Designing a minibinder against a MarR-type protein from Lachnospiraceae

The surface the binder covers is mostly helical, with a few loop residues, and mixes methionines, leucines and phenylalanines with charged and polar side chains. It belongs to an HTH marR-type domain-containing protein from Lachnospiraceae.

Target sequence: MKNIAIHTKLMYAFQRIRKVEIRPETGISKMEFFALQAIGGYQQKTGLPGIYVSELARNLRIASSQTSRMLKILEERELIGREIDNRDRRNTYVFLTEQGREVCRETQDSMKCFMKRVLQSMGEDRVEELISLCNELAEVMEREAMKNPGRPDWAADPKQPGKDNGDS

Starting binder, 78 residues: SSLRPVLPLLRPIIKLPFGSNGDEEEEEDDDEDELEEAIEAAENFVENFVDSFDEDDDDISDEEKSLFALLFAIWYYV

Predicted complex (target, then binder):
Amino acid sequence: MKNIAIHTKLMYAFQRIRKVEIRPETGISKMEFFALQAIGGYQQKTGLPGIYVSELARNLRIASSQTSRMLKILEERELIGREIDNRDRRNTYVFLTEQGREVCRETQDSMKCFMKRVLQSMGEDRVEELISLCNELAEVMEREAMKNPGRPDWAADPKQPGKDNGDS
Amino acid sequence: SSLRPVLPLLRPIIKLPFGSNGDEEEEEDDDEDELEEAIEAAENFVENFVDSFDEDDDDISDEEKSLFALLFAIWYYV
């Protein structure tokens, strides 16, 4: 049997979750939903008329070419508007149309309903156990991550400081 | 009640999505900054989604909202 580390098994479990197809009745894709939510959230939090395309691409963590293609699709569906800043034509910003806000809200509601059905199907006791285990795992991972960044192992381990730090 | 405690679970997974294509820069000395930016993006998405639960959605506990946000972060960033 090949030895597969526990964190690799955890990654496989998370990838199973990622592969679940959730199909909202609004018909928009996962990435399109995230884009609408990011645009609307930015407008809500800042009060600005829209978000620059470059900033949106950073928020979505996807390549600028993929962002531009997706925004063209959303614009053709009249879910977003696009404006070029006349004083600085290098800057294009996007904003939600009224239809885009409605589609975003309807998609959010579909996701909420789906998750409520999932939690109800698992049952309250199982859900509470899952939440407790996730929190416990997160706490452990946070503690272990703090030992790694910016701190030498020999300084963090009081058991055998300086033993074989370089010659294991 | 925030999702900060659970987002470190995503660090190993978040590193998987950044591309192997040529459109991305090839500098590798930014790995820590990339991870922190990915966590911040996941937090922004989660915050936006949690904010979509209006005060009218009091049926959902803060713990359930956190679980939804974690699952959607996995769904997006993995």

All structures and changes in binding here come from a computational model judging predicted interfaces, and none is measured. Each round makes replacements in the best binder so far, the incumbent, and compares the result with it.

Q: In round 1, is L9V/N48D predicted to hold the target more firmly than the starting design does?

A: No, about as firmly. Binder Leu9 in helix 1 gets shorter and Asn48 in helix 2 becomes acidic, but neither design settles into a reliable pose, so there are no contacts to compare. The starting design remains the incumbent.

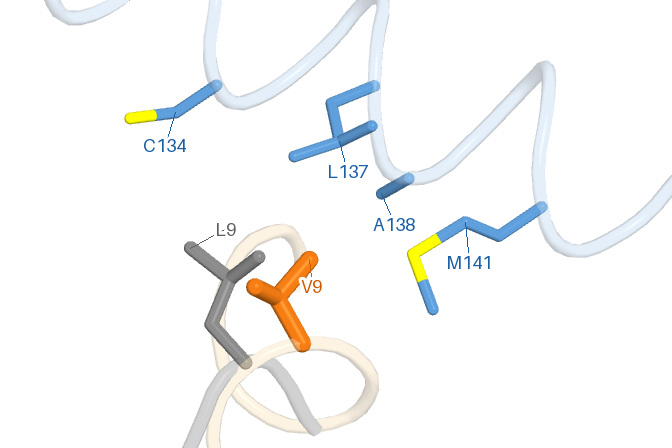
L9V near target Cys134, Leu137 and Ala138, with the old side chain gray, the new one orange and target residues blue. The close-ups each come from a single predicted structure, whose polar contacts are dashed; the text goes by what most predictions agree on, which may be fewer bonds.

Q: In round 2, does P12F/W75Q tighten or loosen the modelled complex?

A: It tightens it, and both replacements are kept. A credible pose now appears. Binder Phe12 in helix 1 rests on target Leu10 and Met141, while Gln75 in helix 3 hydrogen-bonds to the backbone of target Ile17 and lies against Arg18. Phenylalanine offers more hydrophobic surface than proline, and glutamine a flexible polar tip in place of a bulky ring. Either or both could be responsible.

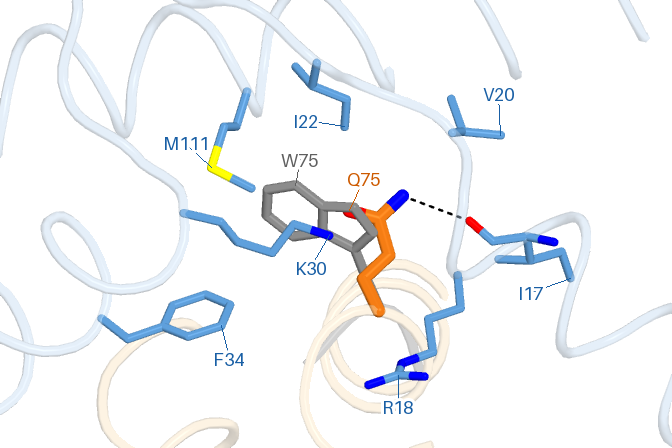
W75Q among target Ile17, Arg18, Val20 and Ile22.

Q: Can round 3's L16R/L67E be expected to benefit engagement of the target?

A: No, it is predicted to be severely detrimental and is discarded. In the incumbent, Leu16 in a loop packs against target Met11 and Phe14, and Leu67 in helix 3 against target Leu130. With both charged, the model finds no dependable pose. Burying charge against oily side chains is the likely cost, though the two effects cannot be separated.

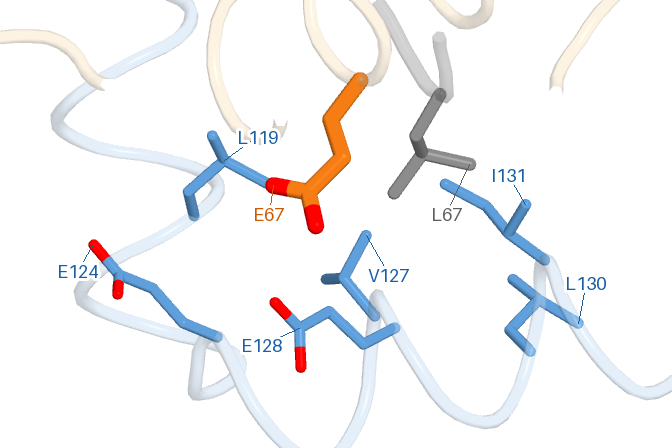
L67E near target Leu119, Val127, Leu130 and Ile131.

Q: Compared with the incumbent, does round 4's P5S/F18A improve predicted binding?

A: No, binding is on a par, and the incumbent stays. In helix 1, Pro5 only grazes target Asn135 and Ala138, whereas serine hydrogen-bonds to Asn135. In the loop, Phe18 covers target Met11, Phe14 and Gln15, while alanine just reaches Met11. Binder Asp57 also loses its salt bridge to target Lys112. The ring may be dispensable, or gains and losses may cancel.

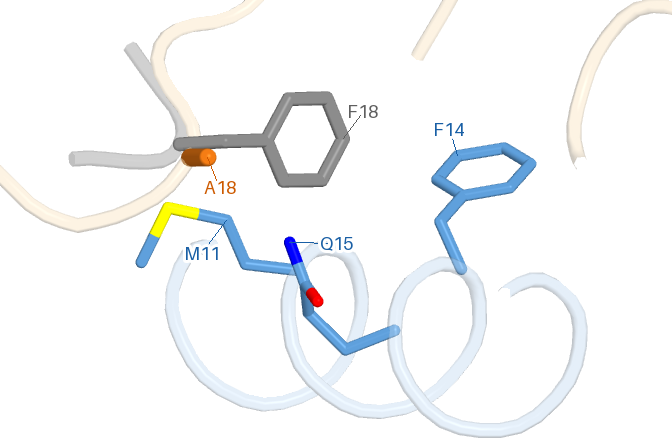
F18A beside target Met11, Phe14 and Gln15.

Q: In round 5, does S52V leave the target bound more firmly in the model?

A: No, less firmly, so serine stays. Binder Ser52 in helix 2 lies against target Gln108 and makes a backbone hydrogen bond to Lys112. With valine, the pose becomes uncertain. A branched, wholly nonpolar side chain may sit poorly between these polar neighbours.

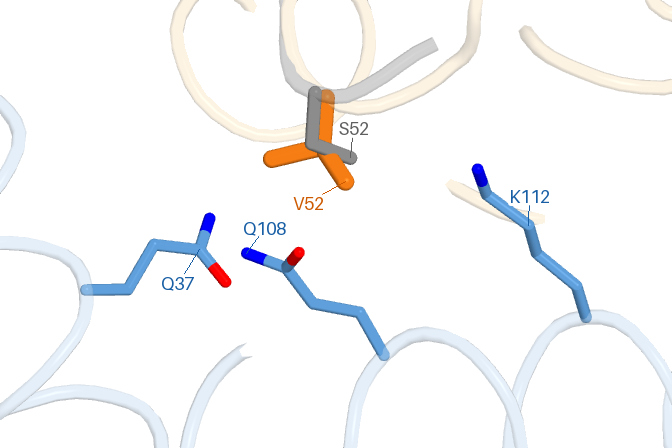
S52V near target Gln37, Gln108 and Lys112.

Q: Does round 6's A38T make the computed complex tighter or looser?

A: Neither, and it is not adopted. Binder Ala38 in helix 2 touches target Arg61, and threonine's hydroxyl turns that contact into a hydrogen bond. Meanwhile, binder Asn48 comes away from target Gln37, which may offset any gain.

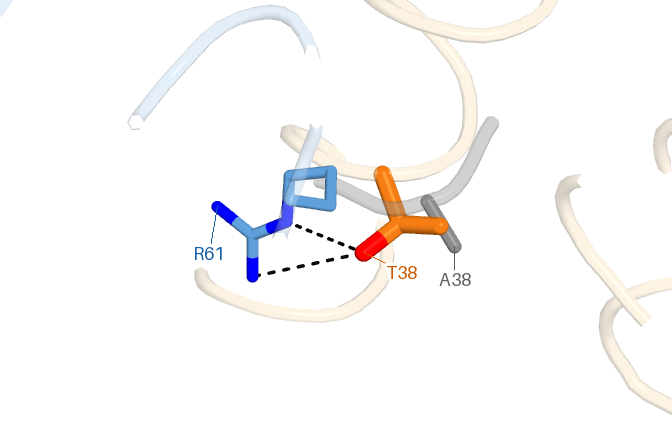
A38T beside target Arg61.

Q: Is S52T, in round 7, beneficial for predicted engagement?

A: No, it is inconsequential, and the incumbent holds. Threonine preserves serine's contacts with target Gln108 and Lys112 and adds a further hydrogen bond to the lysine. Since threonine is branched much like valine, the missing hydroxyl is a likelier explanation than shape for round 5.

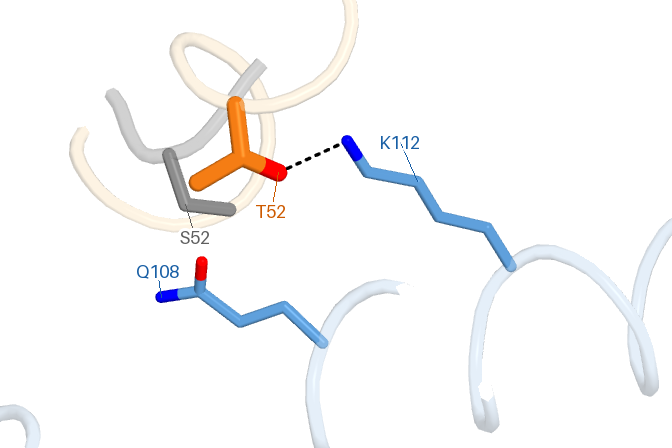
S52T beside target Gln108 and Lys112.

Q: Does P5S alone, in round 8, show improved binding in the model?

A: No, binding is comparable, so proline stays. Serine again exchanges a glancing contact for a hydrogen bond to target Asn135, perhaps one that water could supply equally well. This suggests that F18A in round 4 was also roughly neutral.

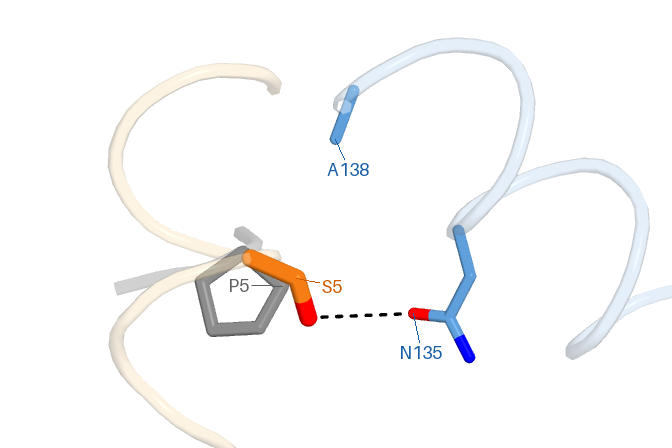
P5S near target Asn135 and Ala138.

Q: In round 9, is the target expected to be held more firmly with E34Q?

A: No, just as firmly, and the incumbent is unchanged. Binder Glu34 in helix 2 brushes target Arg61, while neutral glutamine finds no lasting partner. Binder Glu47 and Asn48 also lose their bonds to target Lys45, and Asn48 its contact with target Gln37. These interactions appear to matter little in this design.

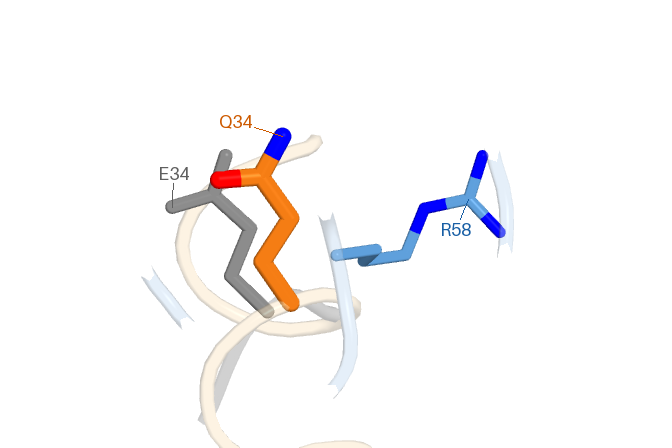
E34Q near target Arg58, with the old binder laid onto the new pose.

Q: In round 10, does P8I/F72M tighten or loosen the predicted complex?

A: It tightens it greatly, giving a new incumbent. In helix 1, Pro8 scarcely meets target Met141 and Glu142, whereas isoleucine packs against Ala138 and Glu142. In helix 3, Phe72 rests on target Met111, and methionine reaches Ile22 as well. Removing a proline may steady the helix, and a flexible methionine may fit better than a rigid ring, but neither is tested alone.

Elsewhere, binder Arg4 and Glu37 gain salt bridges to target Glu142 and Arg58 respectively, and binder Leu9 meets target Ala138. Binder Asn48 and Ser52 give up some contacts.

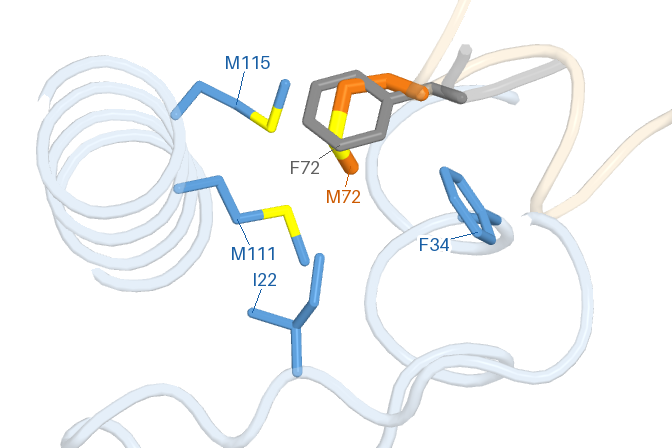
F72M among target Ile22, Phe34, Met111 and Met115.

Q: Can round 11's E34F/F53L be regarded as beneficial in the model?

A: No, it is detrimental and is dropped. Binder Glu34 has no steady partner in this incumbent, and phenylalanine there lies against target Arg61. In the loop, Phe53 packs against target Lys112, which leucine hardly reaches. Binder Ser52 loses its hydrogen bonds to that lysine, and Glu37 its salt bridge to target Arg58. New contacts from binder Asp59 to target Lys116 and binder Val78 to target Arg18 apparently fail to compensate. The ring at 53 may help hold Lys112 in place, though either replacement could be the cause.

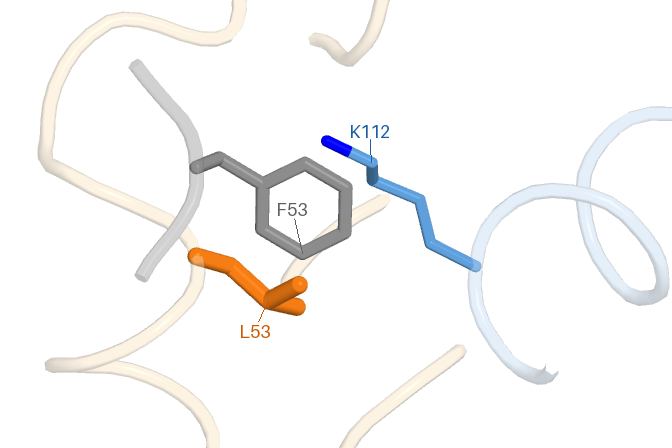
F53L beside target Lys112.

Q: Against the incumbent, has predicted binding improved with round 12's F45E/Y76F?

A: No, it has declined, and neither is kept. Binder Phe45 in helix 2 packs against target Phe34 and Gln37, while glutamate offers only a hydrogen bond to Gln37. Binder Tyr76 in helix 3 contacts target Met31, Phe34 and Leu60 and hydrogen-bonds to the Leu60 backbone. Without the hydroxyl, only the Phe34 contact survives. Both changes thin the packing in this patch, so both may contribute.

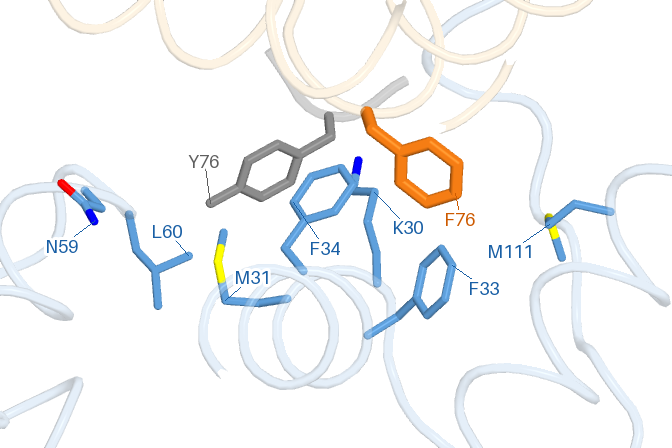
Y76F among target Met31, Phe34 and Leu60.

Q: In round 13, does I60Q/L67V give a firmer modelled hold on the target?

A: No, a far weaker one, so the incumbent stands. In the loop, Gln60 touches target Lys116 just as Ile60 does. In helix 3, Leu67 spans target Leu130 and Ile131, but the shorter valine reaches only Ile131. Binder Glu37, Ala41 and Asp57 lose contacts with target Arg58, Asn59 and Lys116 respectively, although helix 1 gains a little packing. Both designs that alter Leu67 fare much worse, which points to that leucine without isolating it.

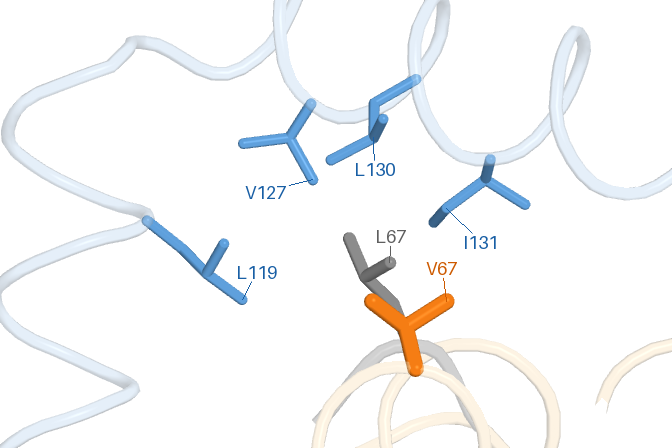
L67V near target Val127, Leu130 and Ile131.

Q: Does round 14's E40Y tighten or loosen the complex in the computation?

A: It tightens it and joins the incumbent. Binder Glu40 in helix 2 has no stable contact, whereas tyrosine lies against target Arg58 and hydrogen-bonds to Glu55. A ring suits arginine's flat charged group, and a hydroxyl can donate a hydrogen bond to an acid that glutamate would repel, which plausibly explains the gain. Binder Ile8, Ala41 and Asn44 also pick up contacts with target Met141, Arg61 and Asn59 respectively.

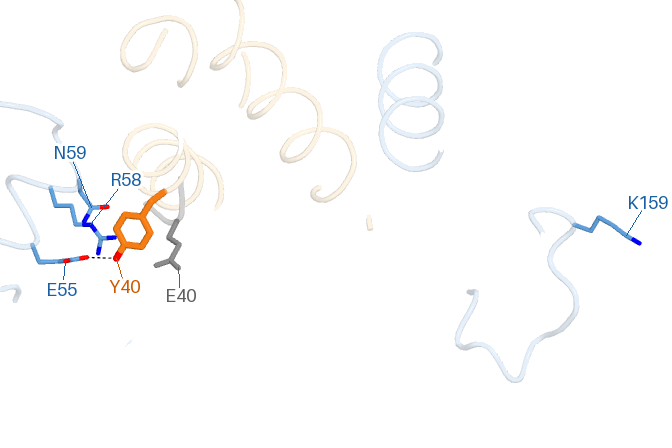
E40Y beside target Glu55, Arg58 and Asn59.

Q: Is round 15's A38T/F68I expected to benefit engagement of the target?

A: Yes, it is predicted to be beneficial, and both are kept. Binder Thr38 again hydrogen-bonds to target Arg61, which binder Glu37 now also touches, while binder Asn48 loses its packing against target Gln37. In helix 3, Phe68 contacts target Met115, Lys116 and Leu119, and isoleucine retains just the two hydrophobic partners. The contacts alone do not explain the gain. A38T was neutral in round 6, hinting at a better fit for isoleucine, but that was in a different incumbent.

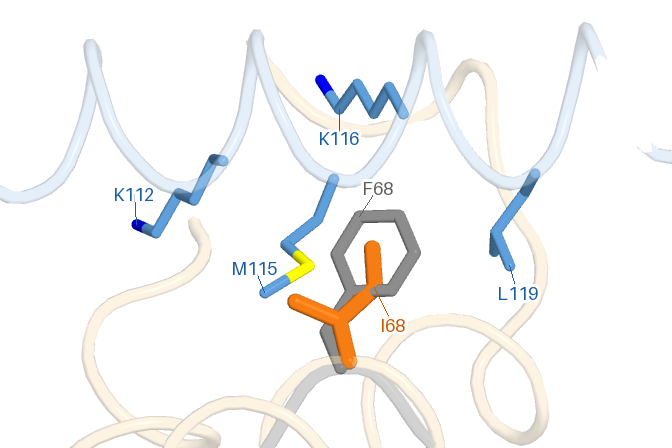
F68I beside target Met115, Lys116 and Leu119.

The best design overall carries P8I/P12F/A38T/E40Y/F68I/F72M/W75Q. It has a confidently modelled interface and is predicted to bind far better than the start.

Final sequence: SSLRPVLILLRFIIKLPFGSNGDEEEEEDDDEDELEETIYAAENFVENFVDSFDEDDDDISDEEKSLIALLMAIQYYV

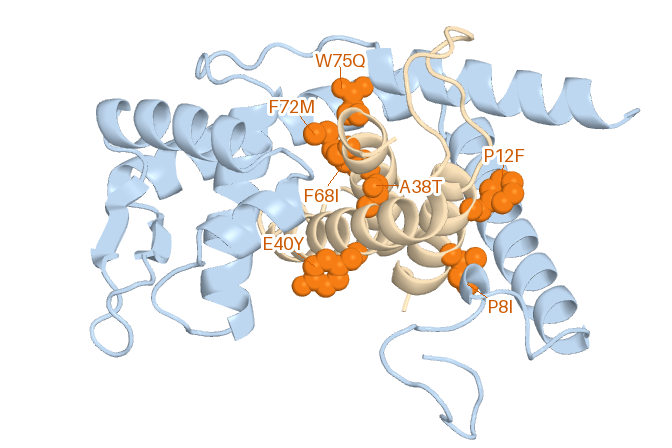
The whole final complex, with the target pale blue, the binder pale orange and side chains that differ from the start as orange spheres.

The predictions favor hydrophobic side chains over the target's oily patches. Binder Ile8 and Phe12 cover target Met141, and binder Leu16 covers Met11 and Phe14. Binder Leu67, Ile68 and Met72 meet target Leu130, Leu119, Met115 and Met111, while binder Phe45 and Tyr76 enclose target Phe34. Most of this evidence comes from paired replacements, so individual contributions remain uncertain.

At polar sites, the model favors tyrosine at binder position 40 for target Glu55 and Arg58, and serine or threonine at 52 beside target Lys112. The best design also uses binder Gln75 and Tyr76 to hydrogen-bond to the target's backbone. An added hydrogen bond alone, as at binder positions 5, 38 and 52, brings no clear predicted gain.

The predictions argue against valine at 52 and, less directly, against charge at 16, 45 or 67, shortening Leu67, and removing the Phe53 ring or the Tyr76 hydroxyl. The accompanying replacements, E34F and I60Q, also remain suspect.